The surface that the binder covers is largely hydrophobic, formed by a helix, several neighbouring strands and their loops, with a few charged side chains at the rim. It belongs to the catalytic domain protein of a D-isomer specific 2-hydroxyacid dehydrogenase from Rhabditida, and the binder is a helical miniprotein of 94 residues.

Target sequence: MMRIFATSSVHRLFTSSGNYDLTMKIGKVLIADDIEKECVDLLHSNGIEVTVKTRQSKDELKVSLADHDAVIVRSATKITSELIGAGAAGRLKLIGRAGTGVDNIDVEAATANRVLVMNTPR

Starting binder sequence: SSLEEIREEFEELLEEAFKDQDKLSLEDAFELIKALIEGIAEEAGISKSIVPEMIPIVFFILFSNADEDGDYEYTKEQLQNFADQLEEFVESNQ

Computed backbone of the complex, before any changes:
Amino acid sequence: MMRIFATSSVHRLFTSSGNYDLTMKIGKVLIADDIEKECVDLLHSNGIEVTVKTRQSKDELKVSLADHDAVIVRSATKITSELIGAGAAGRLKLIGRAGTGVDNIDVEAATANRVLVMNTPR
Amino acid sequence: SSLEEIREEFEELLEEAFKDQDKLSLEDAFELIKALIEGIAEEAGISKSIVPEMIPIVFFILFSNADEDGDYEYTKEQLQNFADQLEEFVESNQ
Repeated sequence: MMRIFATSSVHRLFTSSGNYDLTMKIGKVLIADDIEKECVDLLHSNGIEVTVKTRQSKDELKVSLADHDAVIVRSATKITSELIGAGAAGRLKLIGRAGTGVDNIDVEAATANRVLVMNTPR
Repeated sequence: SSLEEIREEFEELLEEAFKDQDKLSLEDAFELIKALIEGIAEEAGISKSIVPEMIPIVFFILFSNADEDGDYEYTKEQLQNFADQLEEFVESNQ
């Protein structure tokens, strides 16, 4: 008898309406914190353009966030309301945290700017 | 071992999900793929591994493939191929 694994309550998608915009397209991803090279390769093998820029200054991060459809962070990069505003004024539509929780991301600011936030299950 | 059992359970879930339809929505596809990854990680004992990084990546990949279908919908074969890719990825990173 096989167990079916249920969706974790800690794995969330954040939108202003509880639904994401189905017309949203992700073609270019920023990796702002160190993740395994194999995970970067997985994105590449699926036709996604990837930029790896870690330990960016606030001013550098504003520019790079505006130039990508989505960003992956861990805990080291703090995604403030100022950064979200800059990103959303450009191309930014999605923030993914490779980890549990979203305490380094201003979810209210993301919602106000129609930027989706997701994280990894606990 | 139990990894074969996890894949067999995933195939059963696919058969049930596609019983009365030819395509699944992005949300339904993501939930099935997420369940597969979590099952593999639990069974393989990968607690500190690459899996937390994979979840947002899988979601991004599903969004990027929407162009192919035009409607953010996925066939059983597409999900089986993606499952194959993810299993190979996890196994190569043991």

The binder's third helix lies across this surface, between target C39 and L42 on one side and target L94 and M118 on the other, with further contacts from the remaining helices. All structures and effects described here are computed, and none has been confirmed by experiment. Each mutant is made from, and compared with, the best design so far, called the baseline. Target residues are identified as such, and all others belong to the binder.

The first mutant, L86I, alters a leucine in the fourth helix that rests against target L42. It underperforms in silico. I86 has no lasting contact with the target, and Q85 loses its hydrogen bond to target S45. Isoleucine branches closer to the backbone than leucine and may fit this helical position less well.

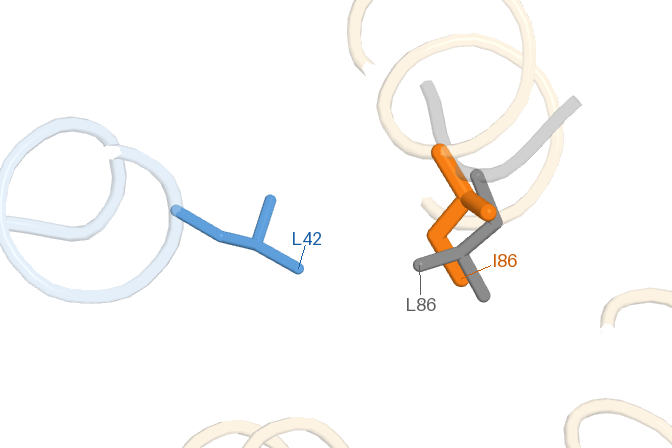
L86I is shown with target L42; in the close-ups, the old side chain is gray, the new one orange and the target's residues blue. Only one of the repeated predictions is pictured each time, with dashes for its possible hydrogen bonds; the discussion ignores those that don't recur across predictions.

K34R+F63L changes a second-helix lysine that grazes target H11 and a third-helix phenylalanine that lies against target M24 and I26. The result is a predicted gain, and both mutations enter the baseline. R34 now meets target P121, while L63 keeps only target I26. The longer reach of arginine or an easier fit for leucine could be responsible, but the pair does not separate them.

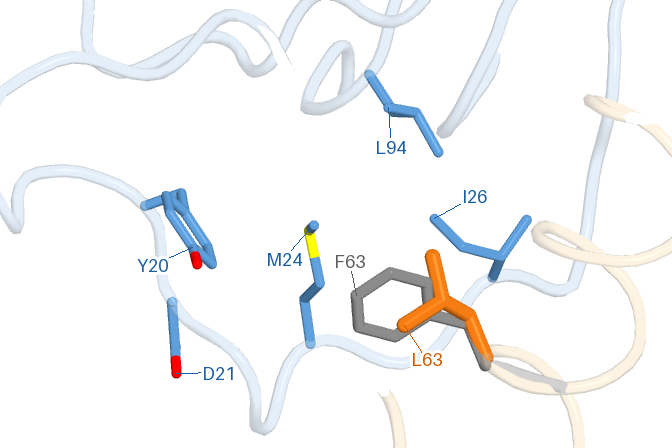
F63L is shown with target Y20, D21, M24, I26 and L94.

In the second helix, L26I+F30E replaces a leucine that brushes target L22 and a phenylalanine in contact with target M2. This mutant underperforms the baseline in silico. I26 makes no consistent contact, E30 only skims target M118, and the binder shifts, drawing I50 off target C39. Trading an aromatic ring for a charge may disturb the helix's packing, although either mutation could contribute.

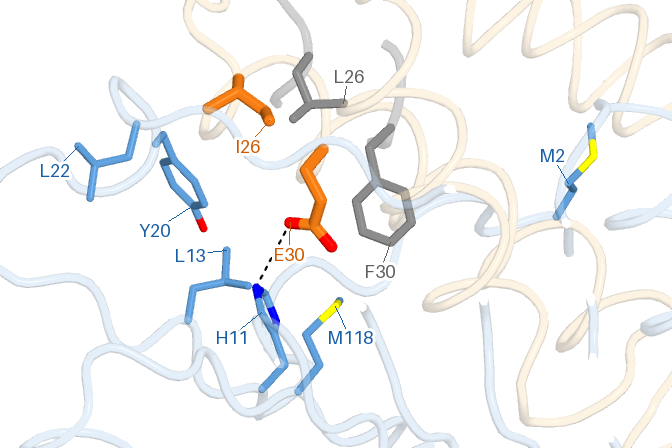
L26I+F30E is shown with target M2, H11, L13, Y20, L22 and M118.

F30L+I61T changes the same phenylalanine, next to target M2, together with a third-helix isoleucine that touches target L42 and N46. A large predicted loss follows. The binder can no longer be placed with confidence, so no new contacts can be described. Both side chains shrink, and the loss of hydrophobic bulk is a plausible cause.

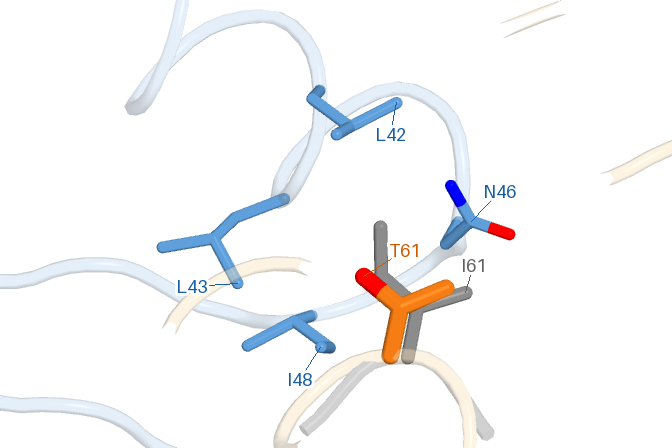
I61T is shown with target L42, L43, N46 and I48.

E31M replaces a second-helix glutamate that has no regular partner on the target. The prediction is essentially unchanged, and the mutation is not kept. M31 just reaches target F5, and E27 picks up target F14, but these peripheral contacts appear to add little.

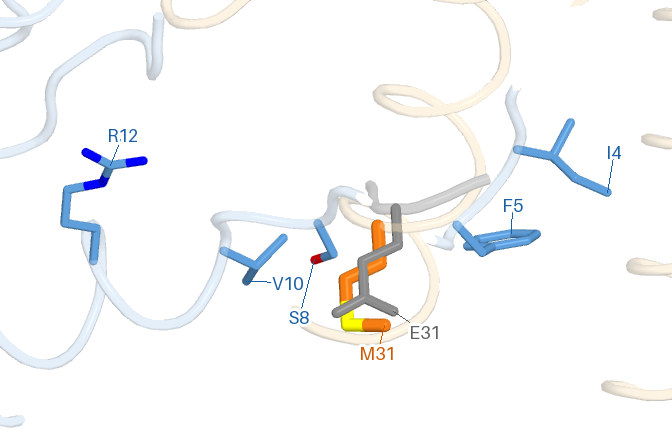
E31M is shown with target I4, F5, S8, V10 and R12.

E53K+F59I alters two third-helix residues. E53 lies against target I35, E36 and C39, hydrogen-bonds to the backbone of target E36 despite their like charges, and forms a salt bridge with target R74; F59 covers target L94 and M118. The mutant underperforms by a wide margin in silico. K53 reverses the electrostatics, pairing with target E36 while sitting close to target R74, and I59 retains only target M118. Poorer coverage of the hydrophobic patch is a possible reason, though this mutant cannot assign the loss to one mutation.

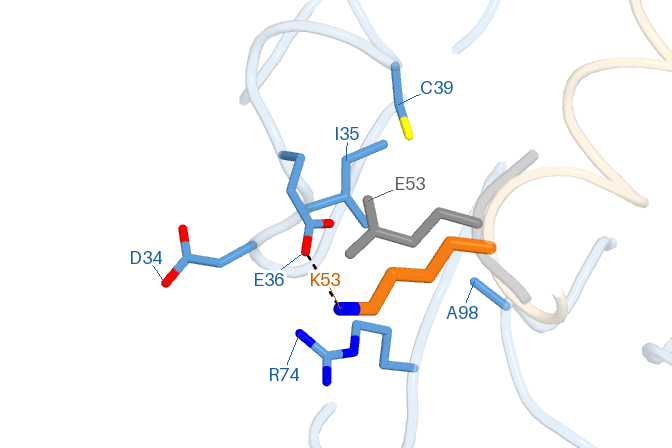
E53K is shown with target D34, I35, E36, C39, R74 and A98.

E53Q+L63Y neutralises the glutamate that pairs with target R74 and enlarges the leucine beside target I26. It performs on a par with the baseline in silico and is set aside. Q53 gives up the salt bridge but keeps the backbone hydrogen bond to target E36, and Y63 touches target I26 and L94. Unless the two effects cancel, neither the charge nor the smaller side chain seems essential.

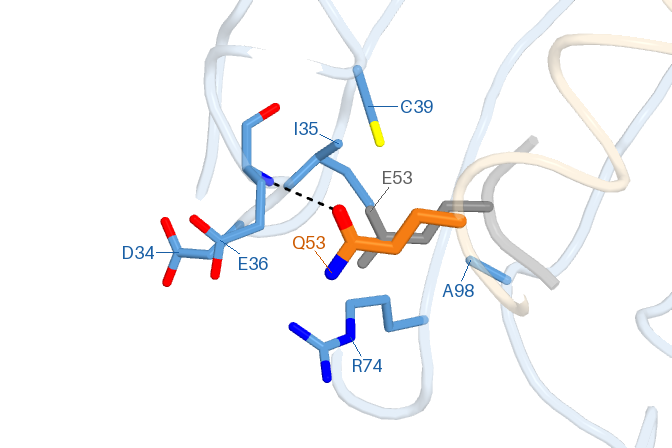
E53Q is shown with target D34, I35, E36, C39, R74 and A98.

F59Y adds a hydroxyl to the ring that sits on target L94 and M118. The predicted loss is large. Y59 touches the same two residues, and although L86 parts from target L42, the contacts do not account for so great an effect. One inference is that the polar hydroxyl is costly to bury in these hydrophobic surroundings.

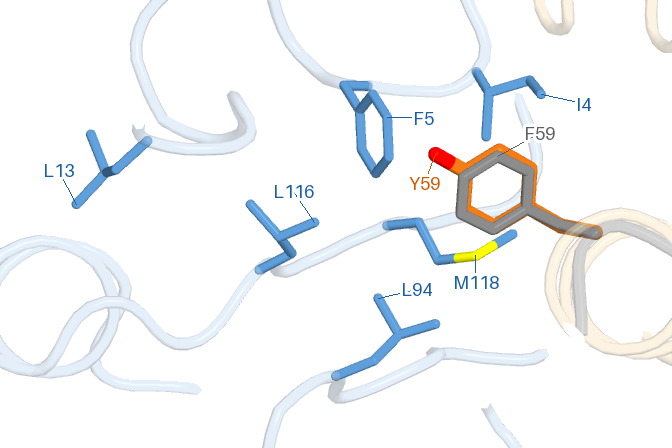
F59Y is shown with target I4, F5, L13, L94, L116 and M118.

E38Q+I50D combines a change at a second-helix glutamate that has no persistent target contact with one at a third-helix isoleucine resting on target C39. In silico it underperforms severely, and no reliable placement of the binder emerges. Aspartate removes hydrophobic surface and would bring a negative charge near target E36, which makes I50D the likelier cause, although it is not isolated here.

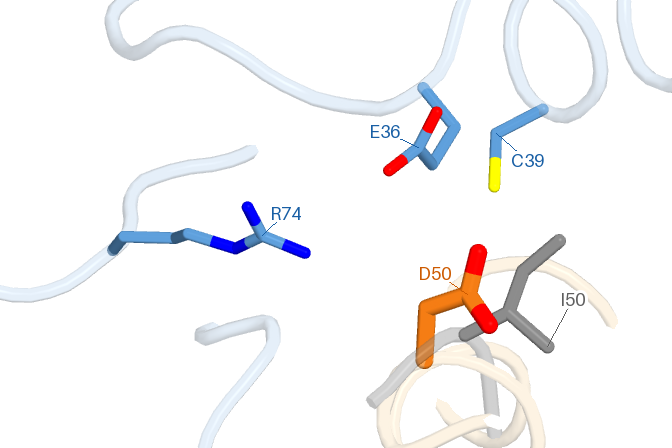
I50D is shown with target E36, C39 and R74.

E9Y replaces a first-helix glutamate that, in the current baseline, does not consistently touch the target. It brings a large predicted loss. Y9 finds no stable partner either, while F59 gains target F14 and I61 gains target L43. These contacts leave the result unexplained.

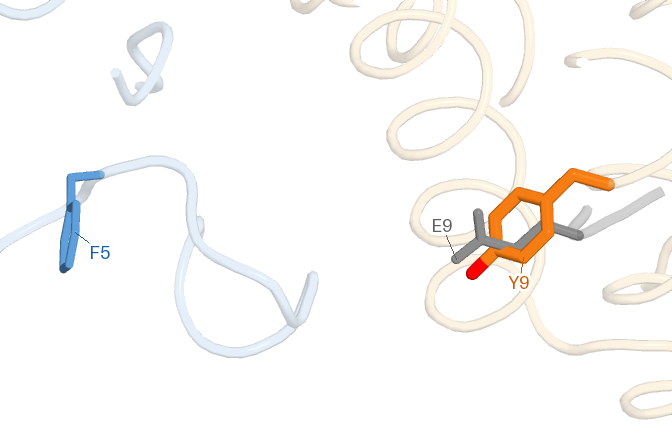
E9Y is shown with target F5.

M54L changes a third-helix methionine that makes only glancing contact with target C39 and L42. The mutant outperforms the baseline in silico, so M54L is carried forward alongside K34R+F63L. L54 settles against target C39, although L86 loosens from target L42. Leucine is more compact and less flexible than methionine, and probably presents a better-defined hydrophobic surface to the target helix.

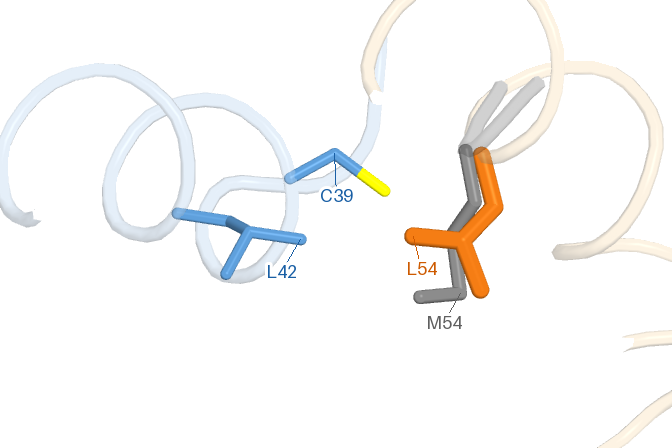
M54L is shown with target C39 and L42.

I61T, now on its own, replaces the isoleucine that touches target L42 and N46. The outcome is a large predicted loss. T61 keeps the polar target N46 but loses target L42, and I57 separates from target I72. Threonine is branched like isoleucine but shorter and more polar, so hydrophobic reach appears to matter here. This mutation could also have been sufficient to cause the loss seen with F30L+I61T.

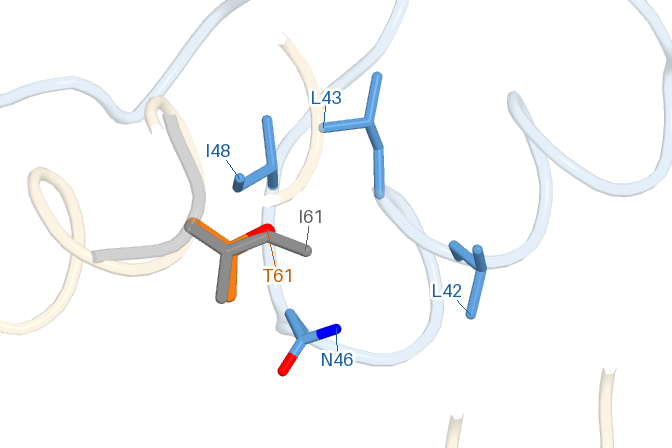
I61T is shown with target L42, L43, N46 and I48.

I50M+L86G changes the isoleucine now touching target E36 and C39 and the leucine that only grazes target L42. This combination underperforms in silico. M50 keeps both partners and adds target E38, whereas G86 has no lasting contact, I61 loses target L42 and Q85 loses its hydrogen bond to target S45. Glycine may destabilise the fourth helix, but a cost from methionine cannot be excluded.

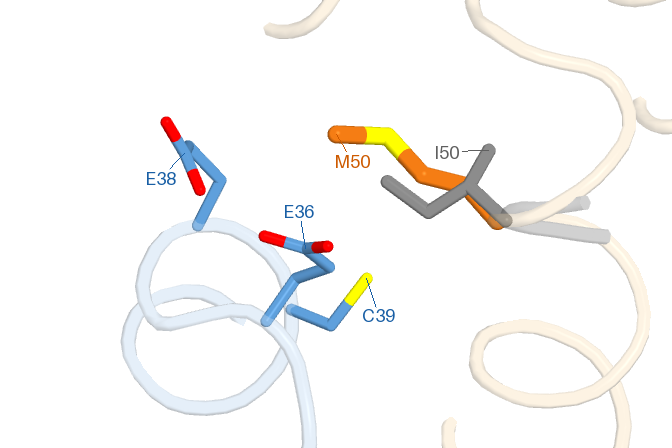
I50M is shown with target E36, E38 and C39.

I50K places a positive charge at the same position, where isoleucine contacts target E36 and C39. The mutant falls far below the baseline in silico. K50 still touches target E36, but forms no salt bridge with it and leaves target C39. Taken with the aspartate mutant, this suggests that the site needs hydrophobic packing, which nearby acidic residues do not make up for.

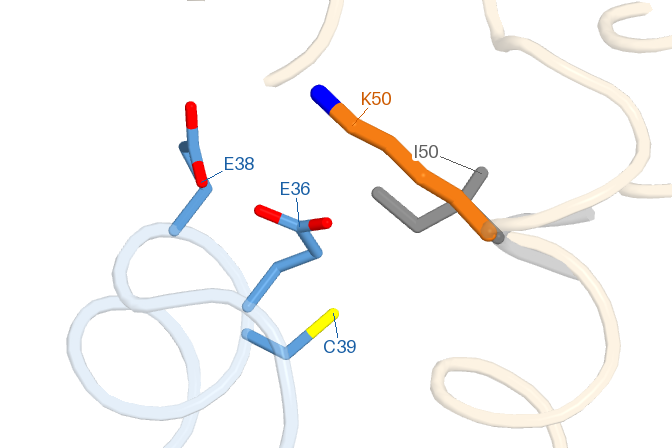
I50K is shown with target E36, E38 and C39.

E5Q removes the charge from a first-helix glutamate with no sustained target contact in this baseline. There is no appreciable predicted change, and E5 is retained. Q5 also stays clear of the target, as expected for a position outside the main interface.

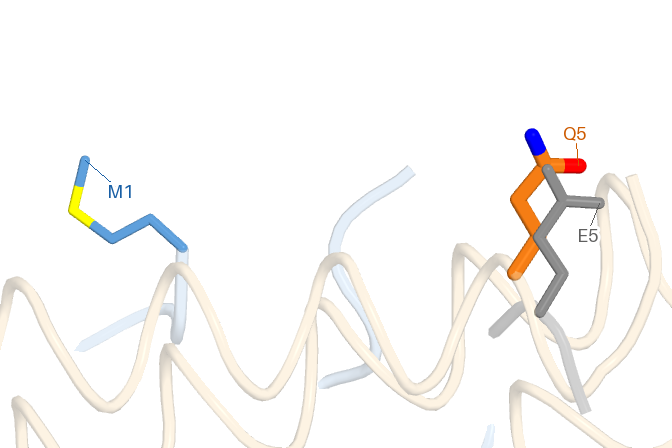
E5Q is shown with target M1.

E53K+Y72N reverses the charge of the glutamate paired with target R74 and replaces a loop tyrosine that brushes target L22, T23 and M24. The mutant comes out level with the baseline in silico and is not adopted. K53 again forms a salt bridge with target E36, and N72 hydrogen-bonds to the backbone of target L22. With both an acid and a base nearby, position 53 may find a partner for either charge. This points to F59I as the likelier source of the loss in E53K+F59I, although the baseline and the accompanying mutation differ.

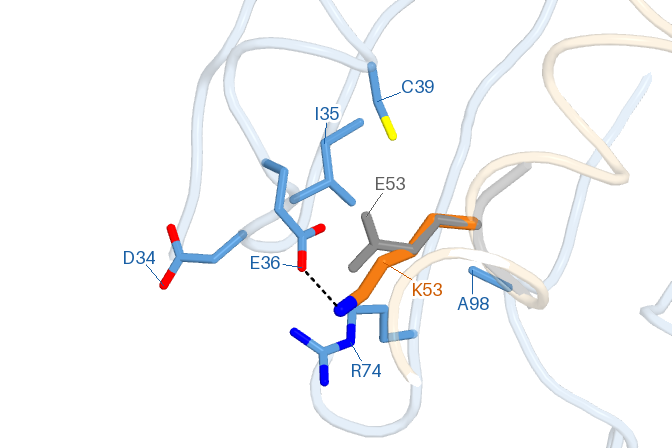
E53K is shown with target D34, I35, E36, C39, R74 and A98.

F60V+Q85T shortens two side chains. F60, in the third helix, fills a pocket lined by target V29, A70, V71, I72, L94 and G96, while Q85, in the fourth, touches target L42 and hydrogen-bonds to target S45 and N46. The result is a predicted loss. V60 reaches only target L43, and T85 makes faint contact with target L42 and N46 without either hydrogen bond. The emptied pocket and the missing polar contacts may both contribute.

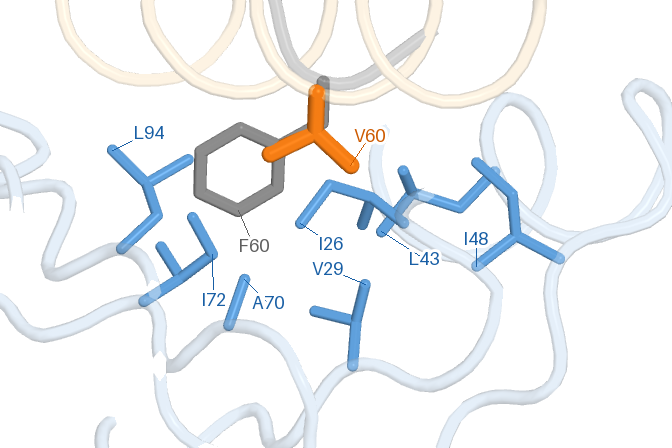
F60V is shown with target I26, V29, L43, I48, A70, I72 and L94.

E53Q alone removes the charge that pairs with target R74 and lies close to target E36. The predicted effect is neutral, so the baseline stands. Q53 keeps its contacts with target I35 and C39 and its hydrogen bond to the backbone of target E36. The salt bridge thus seems dispensable, perhaps because the repulsion from target E36 disappears with it.

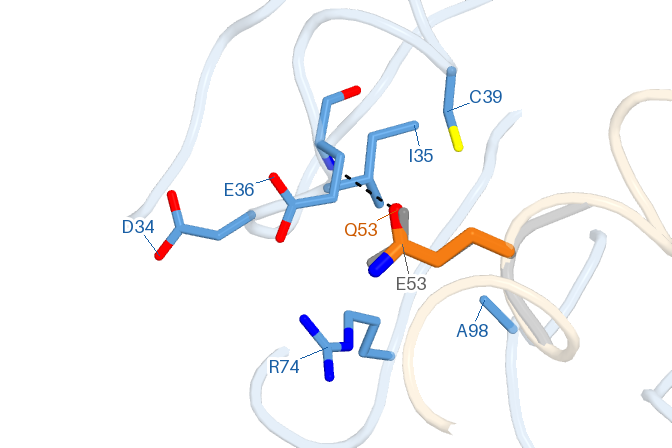
E53Q is shown with target D34, I35, E36, C39, R74 and A98.

E42R reverses the charge of a second-helix glutamate that makes no dependable target contact. It neither outperforms nor underperforms in silico and is not retained. R42 is likewise without a partner, which probably explains the indifference, and the separation of I50 from target E36 has no evident cost.

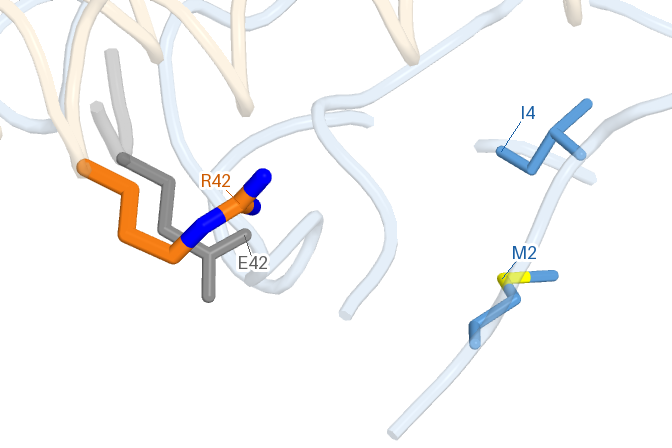
E42R is shown with target M2 and I4.

The best design overall is therefore K34R+F63L+M54L, which far outperforms the starting binder in silico and has a confidently predicted interface.

Final binder sequence: SSLEEIREEFEELLEEAFKDQDKLSLEDAFELIRALIEGIAEEAGISKSIVPELIPIVFFILLSNADEDGDYEYTKEQLQNFADQLEEFVESNQ

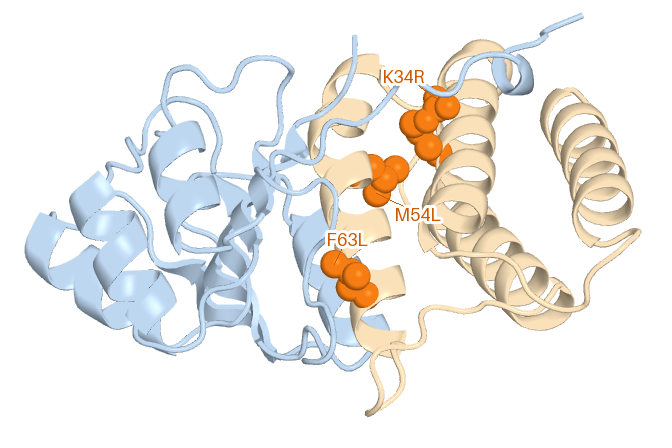
The whole final complex is shown with the target in pale blue, the binder in pale orange and the side chains that differ from the start as orange spheres.

For this target, the predictions favor a continuous hydrophobic face on the binder's third helix. Its best-supported features are isoleucine at 50 and leucine at 54 against target C39, phenylalanine at 59 over target L94 and M118, and isoleucine at 61 against target L42. F60 occupies the pocket on the target strands, though it is varied only together with Q85. P52, I55, P56 and I57 also contact the target but are untested. At the edges, the predictions favor keeping the hydrogen-bonding Q85, leucine at 86, and R34 with L63, whose benefit is seen only as a pair.

Position 53 is more permissive, accepting glutamine and, in one combination, lysine, and the mutations tried at 5, 31 and 42 make little difference. The changes to avoid, on these predictions, are a charge at 50, a hydroxyl on the ring at 59, a short polar side chain at 61 and, less certainly, smaller residues at 59 or 60 and replacement of F30. Tyrosine at 9 is also disfavored, which shows that a position without direct target contacts is not necessarily free to change.